# Editing a minibinder against an Echinicola nuclear transport factor 2 family protein

Target sequence: MNSAVNRLIFTLLMLAGFSFGLKAQEKEVSDETQIRSVIASLFEGMHERDEGLLKGAFAEEAVLQTIKQGPDGTSVETSRPREFVNELATVPAEMVLEEKILSMEIRQDGAMASVWAPYAFYINGDLSHCGVNSFQLVKKQEGWKVVYIIDTRRKKGC

Starting binder: SKRRMVLRQLQEWLGNVDPEFAEESHSLIQQLIETAELAEKAGRREARRLRRRLIRLLRELARKHPGSAYSMMFDYFIDQFEEMNRED

Folding the sequences together gives this model.
């Protein structure tokens, strides 16, 4: 190939590659960002009592658990996303619910992610409890979904 | 006032609970609603006494339903009434 043809081909490939790369970068959202966004949508759904955000964050097979400390020792409460949504719907609309996520430690292996997230929970501006949320997420065809949460709750050491 | 607001929120919440829960605990829920209505209208000393009764009733409701999905709300209202009684 002569030098002029090679320079034209190289220039067109560089421009096409540059344009394609920029579009790919602008449209590509990292798995970490998607995982953070799903968790943020879950808590926004809780604060706003938004069923669409809540259901969109959970996988259909999702399970929620809470570890409770009582006079008879440690117990585990188990629920499903529907039960969580229904409970939130009973809370008077003017009551302000706020879960503050203090940090997130994310680990990923392919289509699975685990998130360790210390939190503090407030009702009408009063600290209710704190603890840690432990999330398991799965990347499905429609995106990342929460498949499991277990949390601890305590009133001391917040 | 915050005291009146919390009593109204308790009454509204108890009216919103699912029908199966409401049926299982009908008597306790009725006593809670009636006691909260009385506390809204009571003077300082009587309101304090009625808030102690609300705490006892909420604890009884919580004991009847260990692991209830409503445990956050039981705890919230108990804590609020305990704080009010410390202030009074």
């Amino acid at each position: 190939m002569n030098s002029a043809v090679n320079r034209l081909i190289f220039t067109l490939l560089m421009l096409a590659g540059f344009s394609f790369g920029l579009k790919a970068q602008e449209k590509e959202v990292s798995d970490e960002t998607q995982i953070r966004s799903v968790i943020a949508s879950l808590f926004e759904g809780m604060h706003e009592r938004d069923e669409g955000l809540l259901k969109g964050a959970f996988a259909e097979e999702a399970v929620l658990q809470t570890i409770k400390q009582g006079p008879d020792g440690t117990s585990v409460e188990t629920s499903r996303p529907r039960e969580f949504v229904n409970e939130l719907a009973t809370v008077p609309a003017e009551m302000v619910l706020e879960e503050k996520i203090l940090s997130m430690e994310i680990r990923q292996d392919g289509a699975m992610a685990s998130v360790w997230a210390p939190y503090a929970f407030y009702i009408n501006g009063d600290l209710s409890h704190c603890g840690v949320n432990s999330f398991q997420l799965v990347k499905k065809q429609e995106g990342w979904k929460v498949v499991y949460i277990i949390d601890t709750r305590r009133k001391k050491g917040c | 006032s915050k005291r009146r607001m919390v009593l109204r929120q308790l009454q509204e919440w108890l009216g919103n609970v699912d029908p199966e829960f409401a049926e299982e605990s009908h008597s306790l829920i009725q006593q809670l609603i009636e006691t909260a209505e009385l506390a809204e209208k009571a003077g300082r000393r009587e309101a304090r006494r009625l808030r102690r009764r609300l705490i006892r009733l909420l604890r009884e409701l919580a004991r009847k339903h260990p692991g209830s999905a409503y445990s956050m709300m039981f705890d919230y209202f108990i804590d609020q009434f305990e704080e009010m009684n410390r202030e009074d």

Every structure and outcome here was predicted by computer, and no binding was measured.

## Helices 1 and 4

The first mutant carried phenylalanine in place of Glu12, valine in place of Met72 and leucine in place of Tyr76. Its predicted affinity stood far below that of the starting binder, which remained the working design. Originally, Glu12 lay against target Pro92, Met72 against target Phe121 and Ile123, and Tyr76 against target Met95 and Ile123, with a hydrogen bond to Asn124. Shortening two helix 4 side chains may have loosened this hydrophobic patch, but the mutant could not be placed reliably.

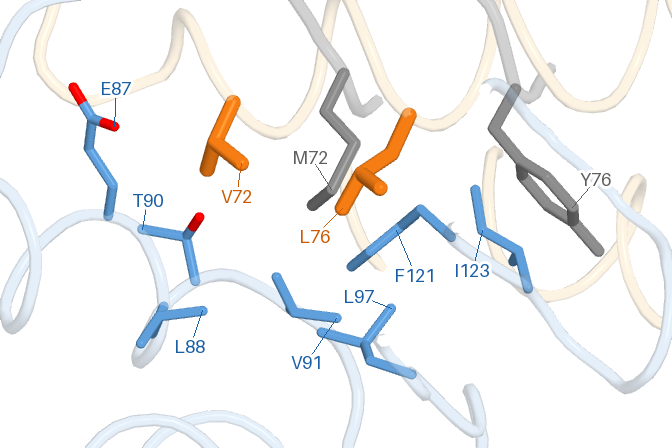
Leucine for Tyr76 and valine for Met72 near target Phe121 and Ile123, with old side chains gray, new ones orange and target residues blue. Here and below, any dashes link polar atoms that lie close in one sampled model; the description keeps to bonds found in a majority of the models.

Swapped into the working design, asparagine in place of Glu12, leucine in place of Asn16 and tyrosine in place of Asp75 severely impaired predicted binding. The binder shifted, and none of the new side chains held a lasting contact. Asn16 had hydrogen-bonded to the backbone of target Thr90, which a leucine side chain cannot do. The binder's Gln9 and Trp13 also lost their hydrogen bonds.

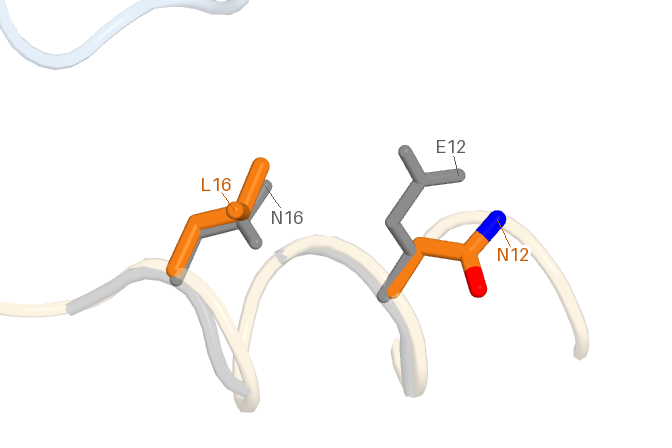
Asparagine for Glu12 and leucine for Asn16, with the old binder overlaid on the new pose and no target residue near enough to draw.

With serine in place of Gly67, aspartate in place of Ser68 and alanine in place of Tyr76, modelled binding came out much weaker. Alanine only grazed target Ile123, giving up tyrosine's packing and hydrogen bond, while Asp68 brought a negative charge near target Glu77. Either could have contributed, and the binder again moved.

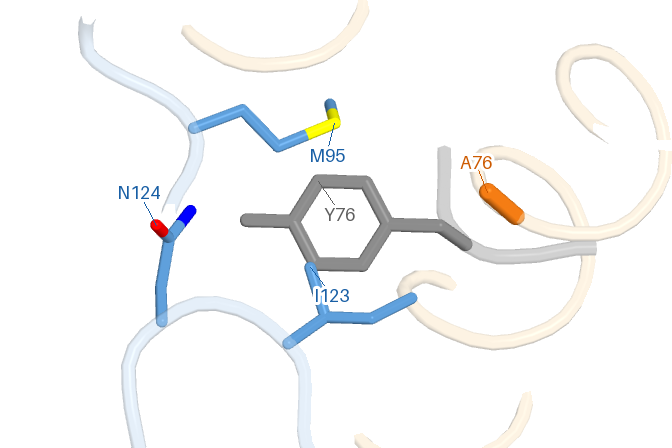
Alanine for Tyr76 beside target Met95, Ile123 and Asn124.

Isoleucine in place of Trp13, histidine in place of Gly67 and threonine in place of Ser68 seemed to diminish predicted affinity. Tryptophan had covered target Thr90 and Pro92 and hydrogen-bonded to Thr90. Isoleucine, with no side-chain donor, packed against target Val91 and Pro92 instead. His67 bonded to target Glu87 and Thr68 to target Ser79, but these gains apparently did not offset the loosening of helix 1.

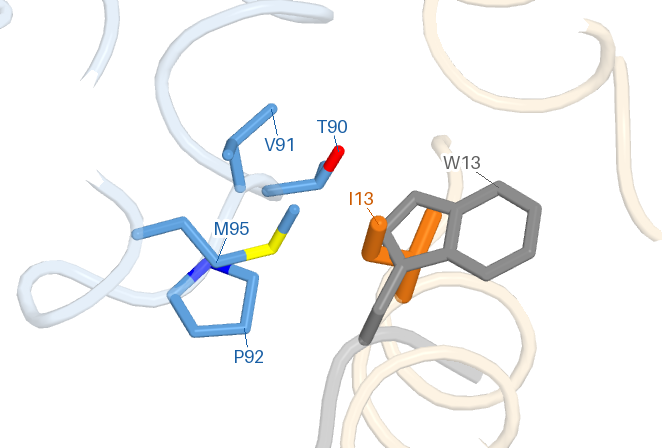
Isoleucine for Trp13 beside target Thr90, Val91, Pro92 and Met95.

By the model's reckoning, the mutant with tryptophan in place of Glu12, methionine in place of Ala69 and tyrosine in place of Asp75 was a weaker binder than the working design. Met69 reached target Phe84, Glu87, Leu88 and Val91, where alanine had only brushed Glu87. However, neither new aromatic residue found a partner, and the binder's Gln9 and Asn16 lost their hydrogen bonds.

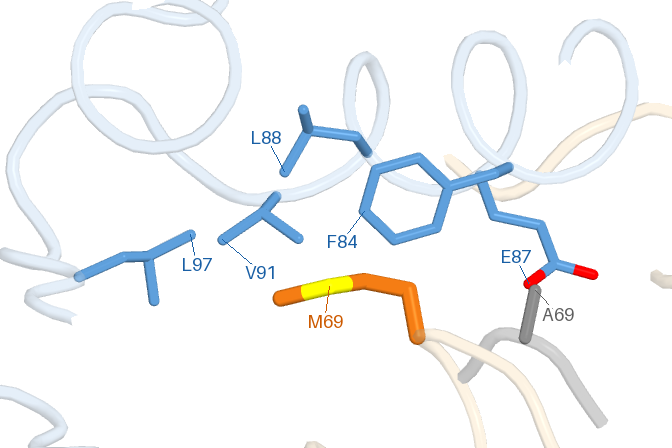
Methionine for Ala69 among target Phe84, Glu87, Leu88 and Val91, with the old binder overlaid on the new pose.

## The loop before helix 4 and the face of helix 1

After arginine was put in place of Met5, tyrosine in place of His26 and arginine in place of Pro66, predicted affinity stood above that of the working design. Arg66 formed a salt bridge with target Glu77, where proline had made no stable contact. Nearby, the binder's Ser68 backbone bonded to target Glu87 and Arg153, and Ala69 settled against target Phe84. Arg5 and Tyr26 hardly engaged the target, so a better-seated loop is a plausible explanation. This mutant became the working design.

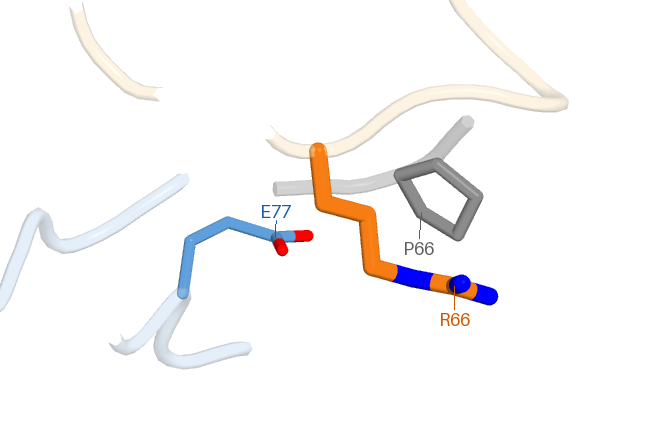
Arginine for Pro66 beside target Glu77, with the old binder overlaid on the new pose.

Methionine in place of Lys2 and lysine in place of Glu12 did not appreciably alter predicted binding, and neither was kept. Lys12 preserved the packing against target Pro92 and replaced a like-charge approach to target Glu94 with a salt bridge. Met2 lost lysine's marginal contact with target Asp126. Exposed salt bridges often add little, because water competes for both charges.

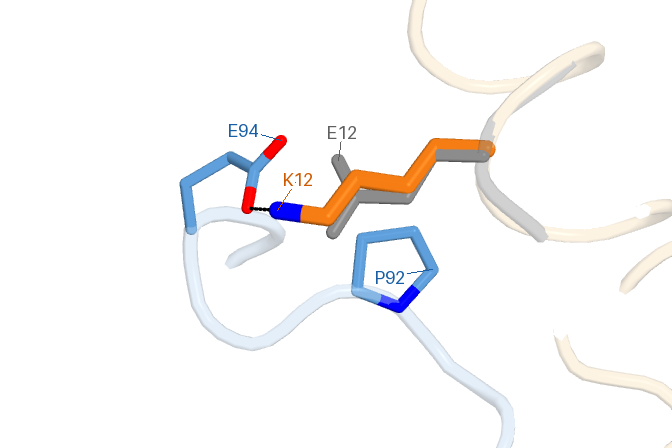
Lysine for Glu12 beside target Pro92 and Glu94.

With threonine in place of Trp13 and asparagine in place of Val17, computed binding came out far weaker. Threonine merely skimmed target Thr90, Pro92 and Met95, and Asn17 lost valine's light touch on Thr90. Together with the isoleucine mutant, this suggested that position 13 benefits from tryptophan's broad ring and hydrogen-bond donor.

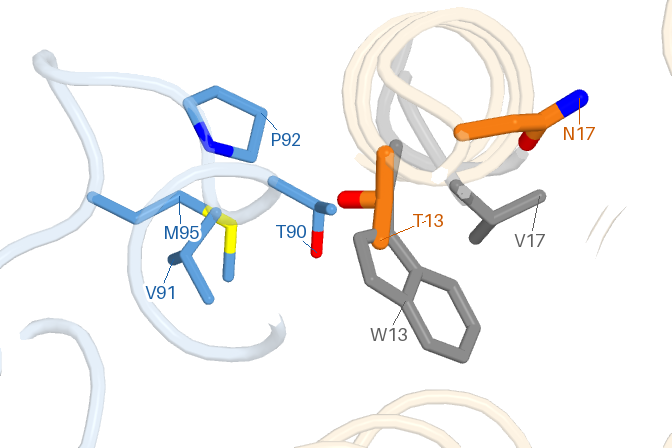
Threonine for Trp13 and asparagine for Val17 near target Thr90, Pro92 and Met95.

Tyrosine in place of His65, proline in place of Arg66 and proline in place of Ser68 seemed to enhance predicted affinity. Pro68 packed against target Ser79, Phe84 and Glu87, where serine had offered hydrogen bonds, and it kept a backbone bond to target Arg153. Proline often suits the start of a helix and may have stiffened this one. The restored Pro66 still touched target Glu77, so the salt bridge was dispensable here. Tyr65 made no lasting contact. All three edits were carried forward.

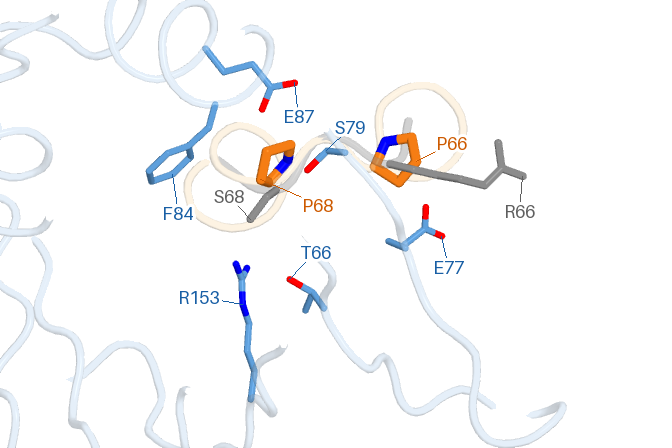
Prolines for Ser68 and Arg66 near target Glu77, Ser79, Phe84, Glu87 and Arg153.

## Helix 4 and its surroundings

The model rated the mutant with valine in place of Glu20 and leucine in place of Met73 a stronger binder than the working design. Leucine met target Val91 and Met95 just as methionine had, Val20 stayed clear of the target, and the binder's Val17 now packed against target Thr90. The less flexible leucine may have cost less to hold in position, though the contacts explain little. Both edits joined the working design.

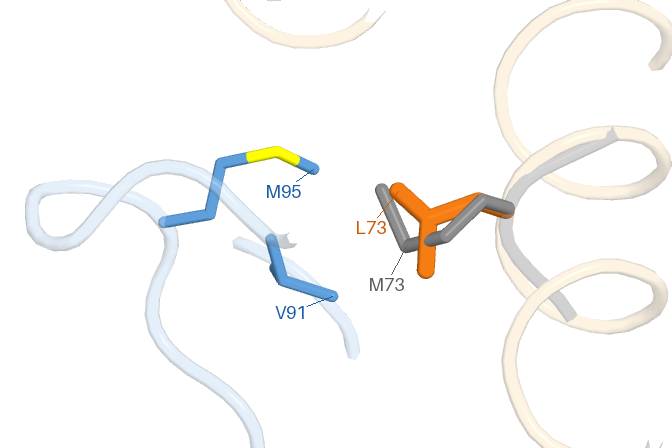
Leucine for Met73 beside target Val91 and Met95.

With proline in place of Gln9, tyrosine in place of Pro68 and asparagine in place of Tyr70, predicted affinity fell below that of the working design. Tyr68 reached further, touching target Leu64, Gln65 and Thr66 and bonding to target Asp151. Yet Pro9 lost glutamine's hydrogen bond to target Asn124 and may have strained helix 1, while Asn70 no longer covered target Thr90. The binder's Lys2 and Gln80 also let go of target Asp126.

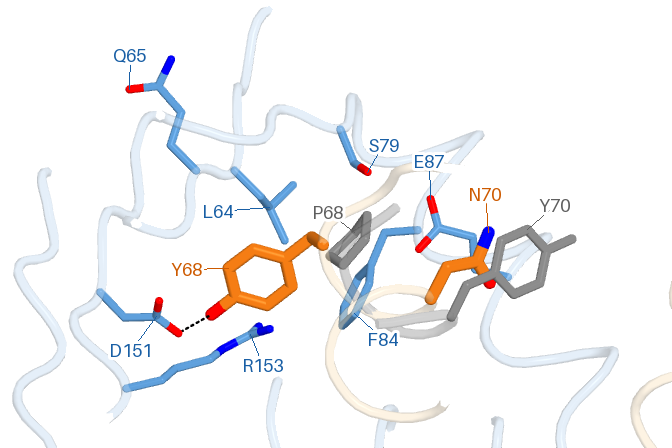
Tyrosine for Pro68 and asparagine for Tyr70 near target Leu64, Phe84, Glu87 and Asp151.

Swapped in together, methionine in place of Leu73, valine in place of Asp75 and phenylalanine in place of Tyr76 impaired modelled binding. Phe76 still packed against target Met95 and Ile123 but lacked the hydroxyl to bond with Asn124. Met73 touched target Val91 but not Met95, and Val75, like aspartate, was only marginally in contact. The missing hydroxyl was a likely contributor, although no mutant tested it alone.

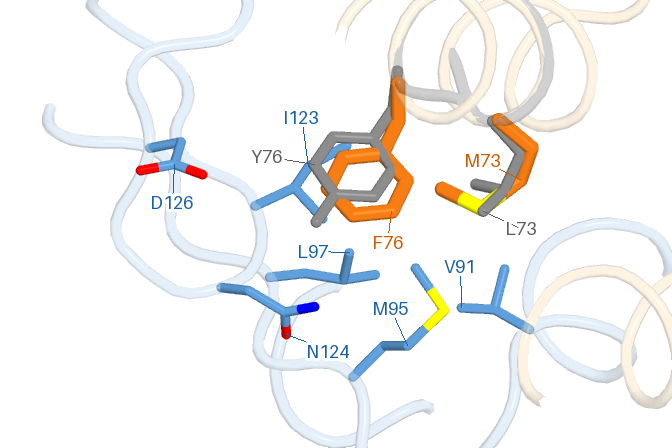
Phenylalanine for Tyr76 and methionine for Leu73 near target Val91, Met95, Ile123 and Asn124.

With serine in place of Ala69 and phenylalanine in place of Tyr70, predicted binding came out weaker. Serine added a hydrogen bond to target Glu87 but gave up alanine's packing against target Phe84 and Leu88, a nonpolar surface probably ill suited to a hydroxyl. Phe70 kept its contacts with target Glu87 but lost tyrosine's with Thr90.

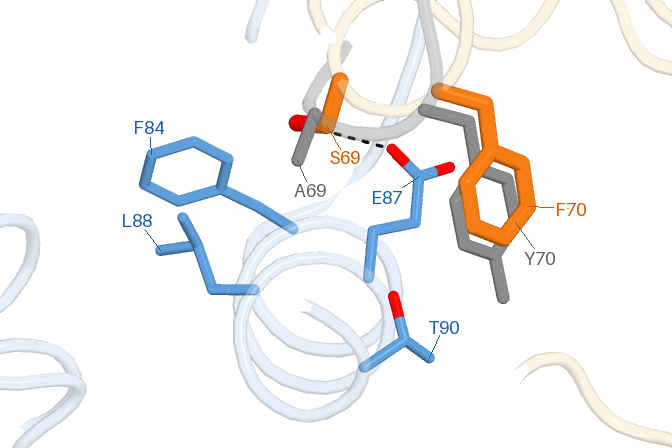
Serine for Ala69 and phenylalanine for Tyr70 beside target Phe84, Glu87, Leu88 and Thr90.

Aspartate in place of Asn16, leucine in place of Ala69 and alanine in place of Asp75 seemed to diminish computed affinity sharply. Leu69 extended alanine's contacts to target Leu97, and Ala75 touched nothing. Aspartate, lacking asparagine's donor group, lost the bond to the backbone of target Thr90, and the binder's Trp13 and Val17 left that residue too. As with methionine, extra bulk at position 69 accompanied losses on helix 1, perhaps by tilting the binder.

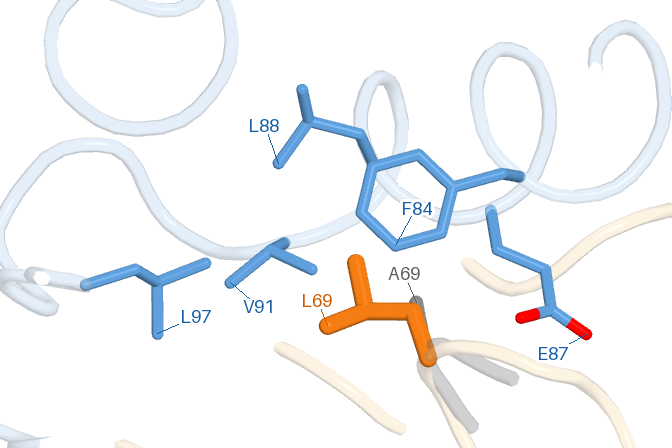
Leucine for Ala69 among target Phe84, Glu87, Leu88, Val91 and Leu97.

By the model's reckoning, tryptophan in place of Pro68, asparagine in place of Tyr70 and methionine in place of Tyr76 made a much weaker binder. Trp68 spread across target Leu64, Gln65, Thr66, Ile149 and Asp151. Meanwhile, Asn70 lost target Thr90, and Met76 kept target Ile123 but neither Met95 nor the bond to Asn124. Wider contact at one end of helix 4 apparently could not make up for these losses.

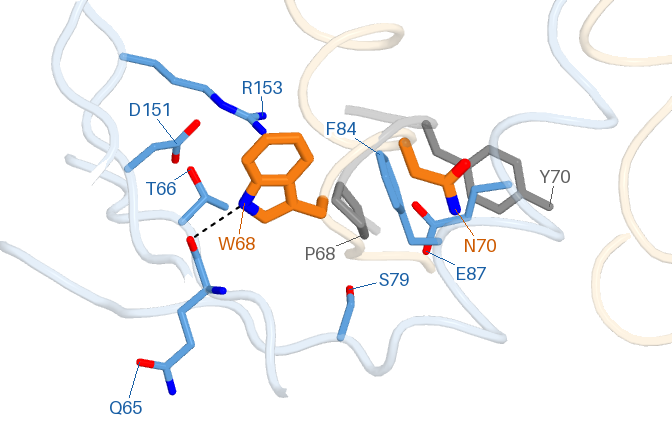
Tryptophan for Pro68 and asparagine for Tyr70 near target Gln65, Thr66, Phe84, Glu87 and Asp151.

## The whole interface

The best design carried Arg5, Val20, Tyr26, Tyr65, Pro68 and Leu73. It was predicted to bind far better than the starting binder, with a confidently modelled interface.

Final binder: SKRRRVLRQLQEWLGNVDPVFAEESYSLIQQLIETAELAEKAGRREARRLRRRLIRLLRELARKYPGPAYSMLFDYFIDQFEEMNRED

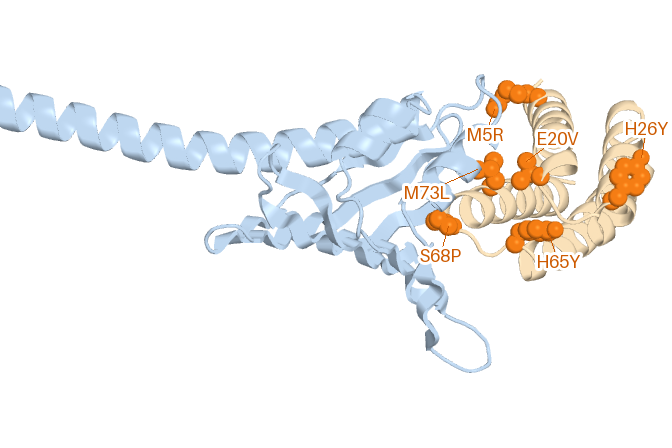
The final complex, with the target pale blue, the binder pale orange and side chains that differ from the start as orange spheres.

Since edits came in groups, preferences at single positions remain inferences. On helix 1, the predictions favor Trp13, Asn16 and Val17 gathered around target Thr90, combining packing with hydrogen-bond donors, and Gln9 bonding to target Asn124. On helix 4, they favor a compact Pro68 and Ala69 against target Phe84 and Glu87, with Tyr70 spanning target Glu87 and Thr90. Hydrophobic Met72 and Leu73 suit target Phe121, Val91 and Met95, while Tyr76 supplies both a ring for target Met95 and Ile123 and a hydroxyl for Asn124. The binder's Lys2, Asp79 and Gln80 add polar contacts with target Asp126 and Lys155.

The predictions argue against shrinking Trp13, replacing either interface tyrosine, removing the donor at position 16 or making position 69 polar. Bulkier residues at 68 or 69 gained contacts, but only in mutants predicted to bind more weakly, so new contacts should not come at the expense of those already holding the two helices.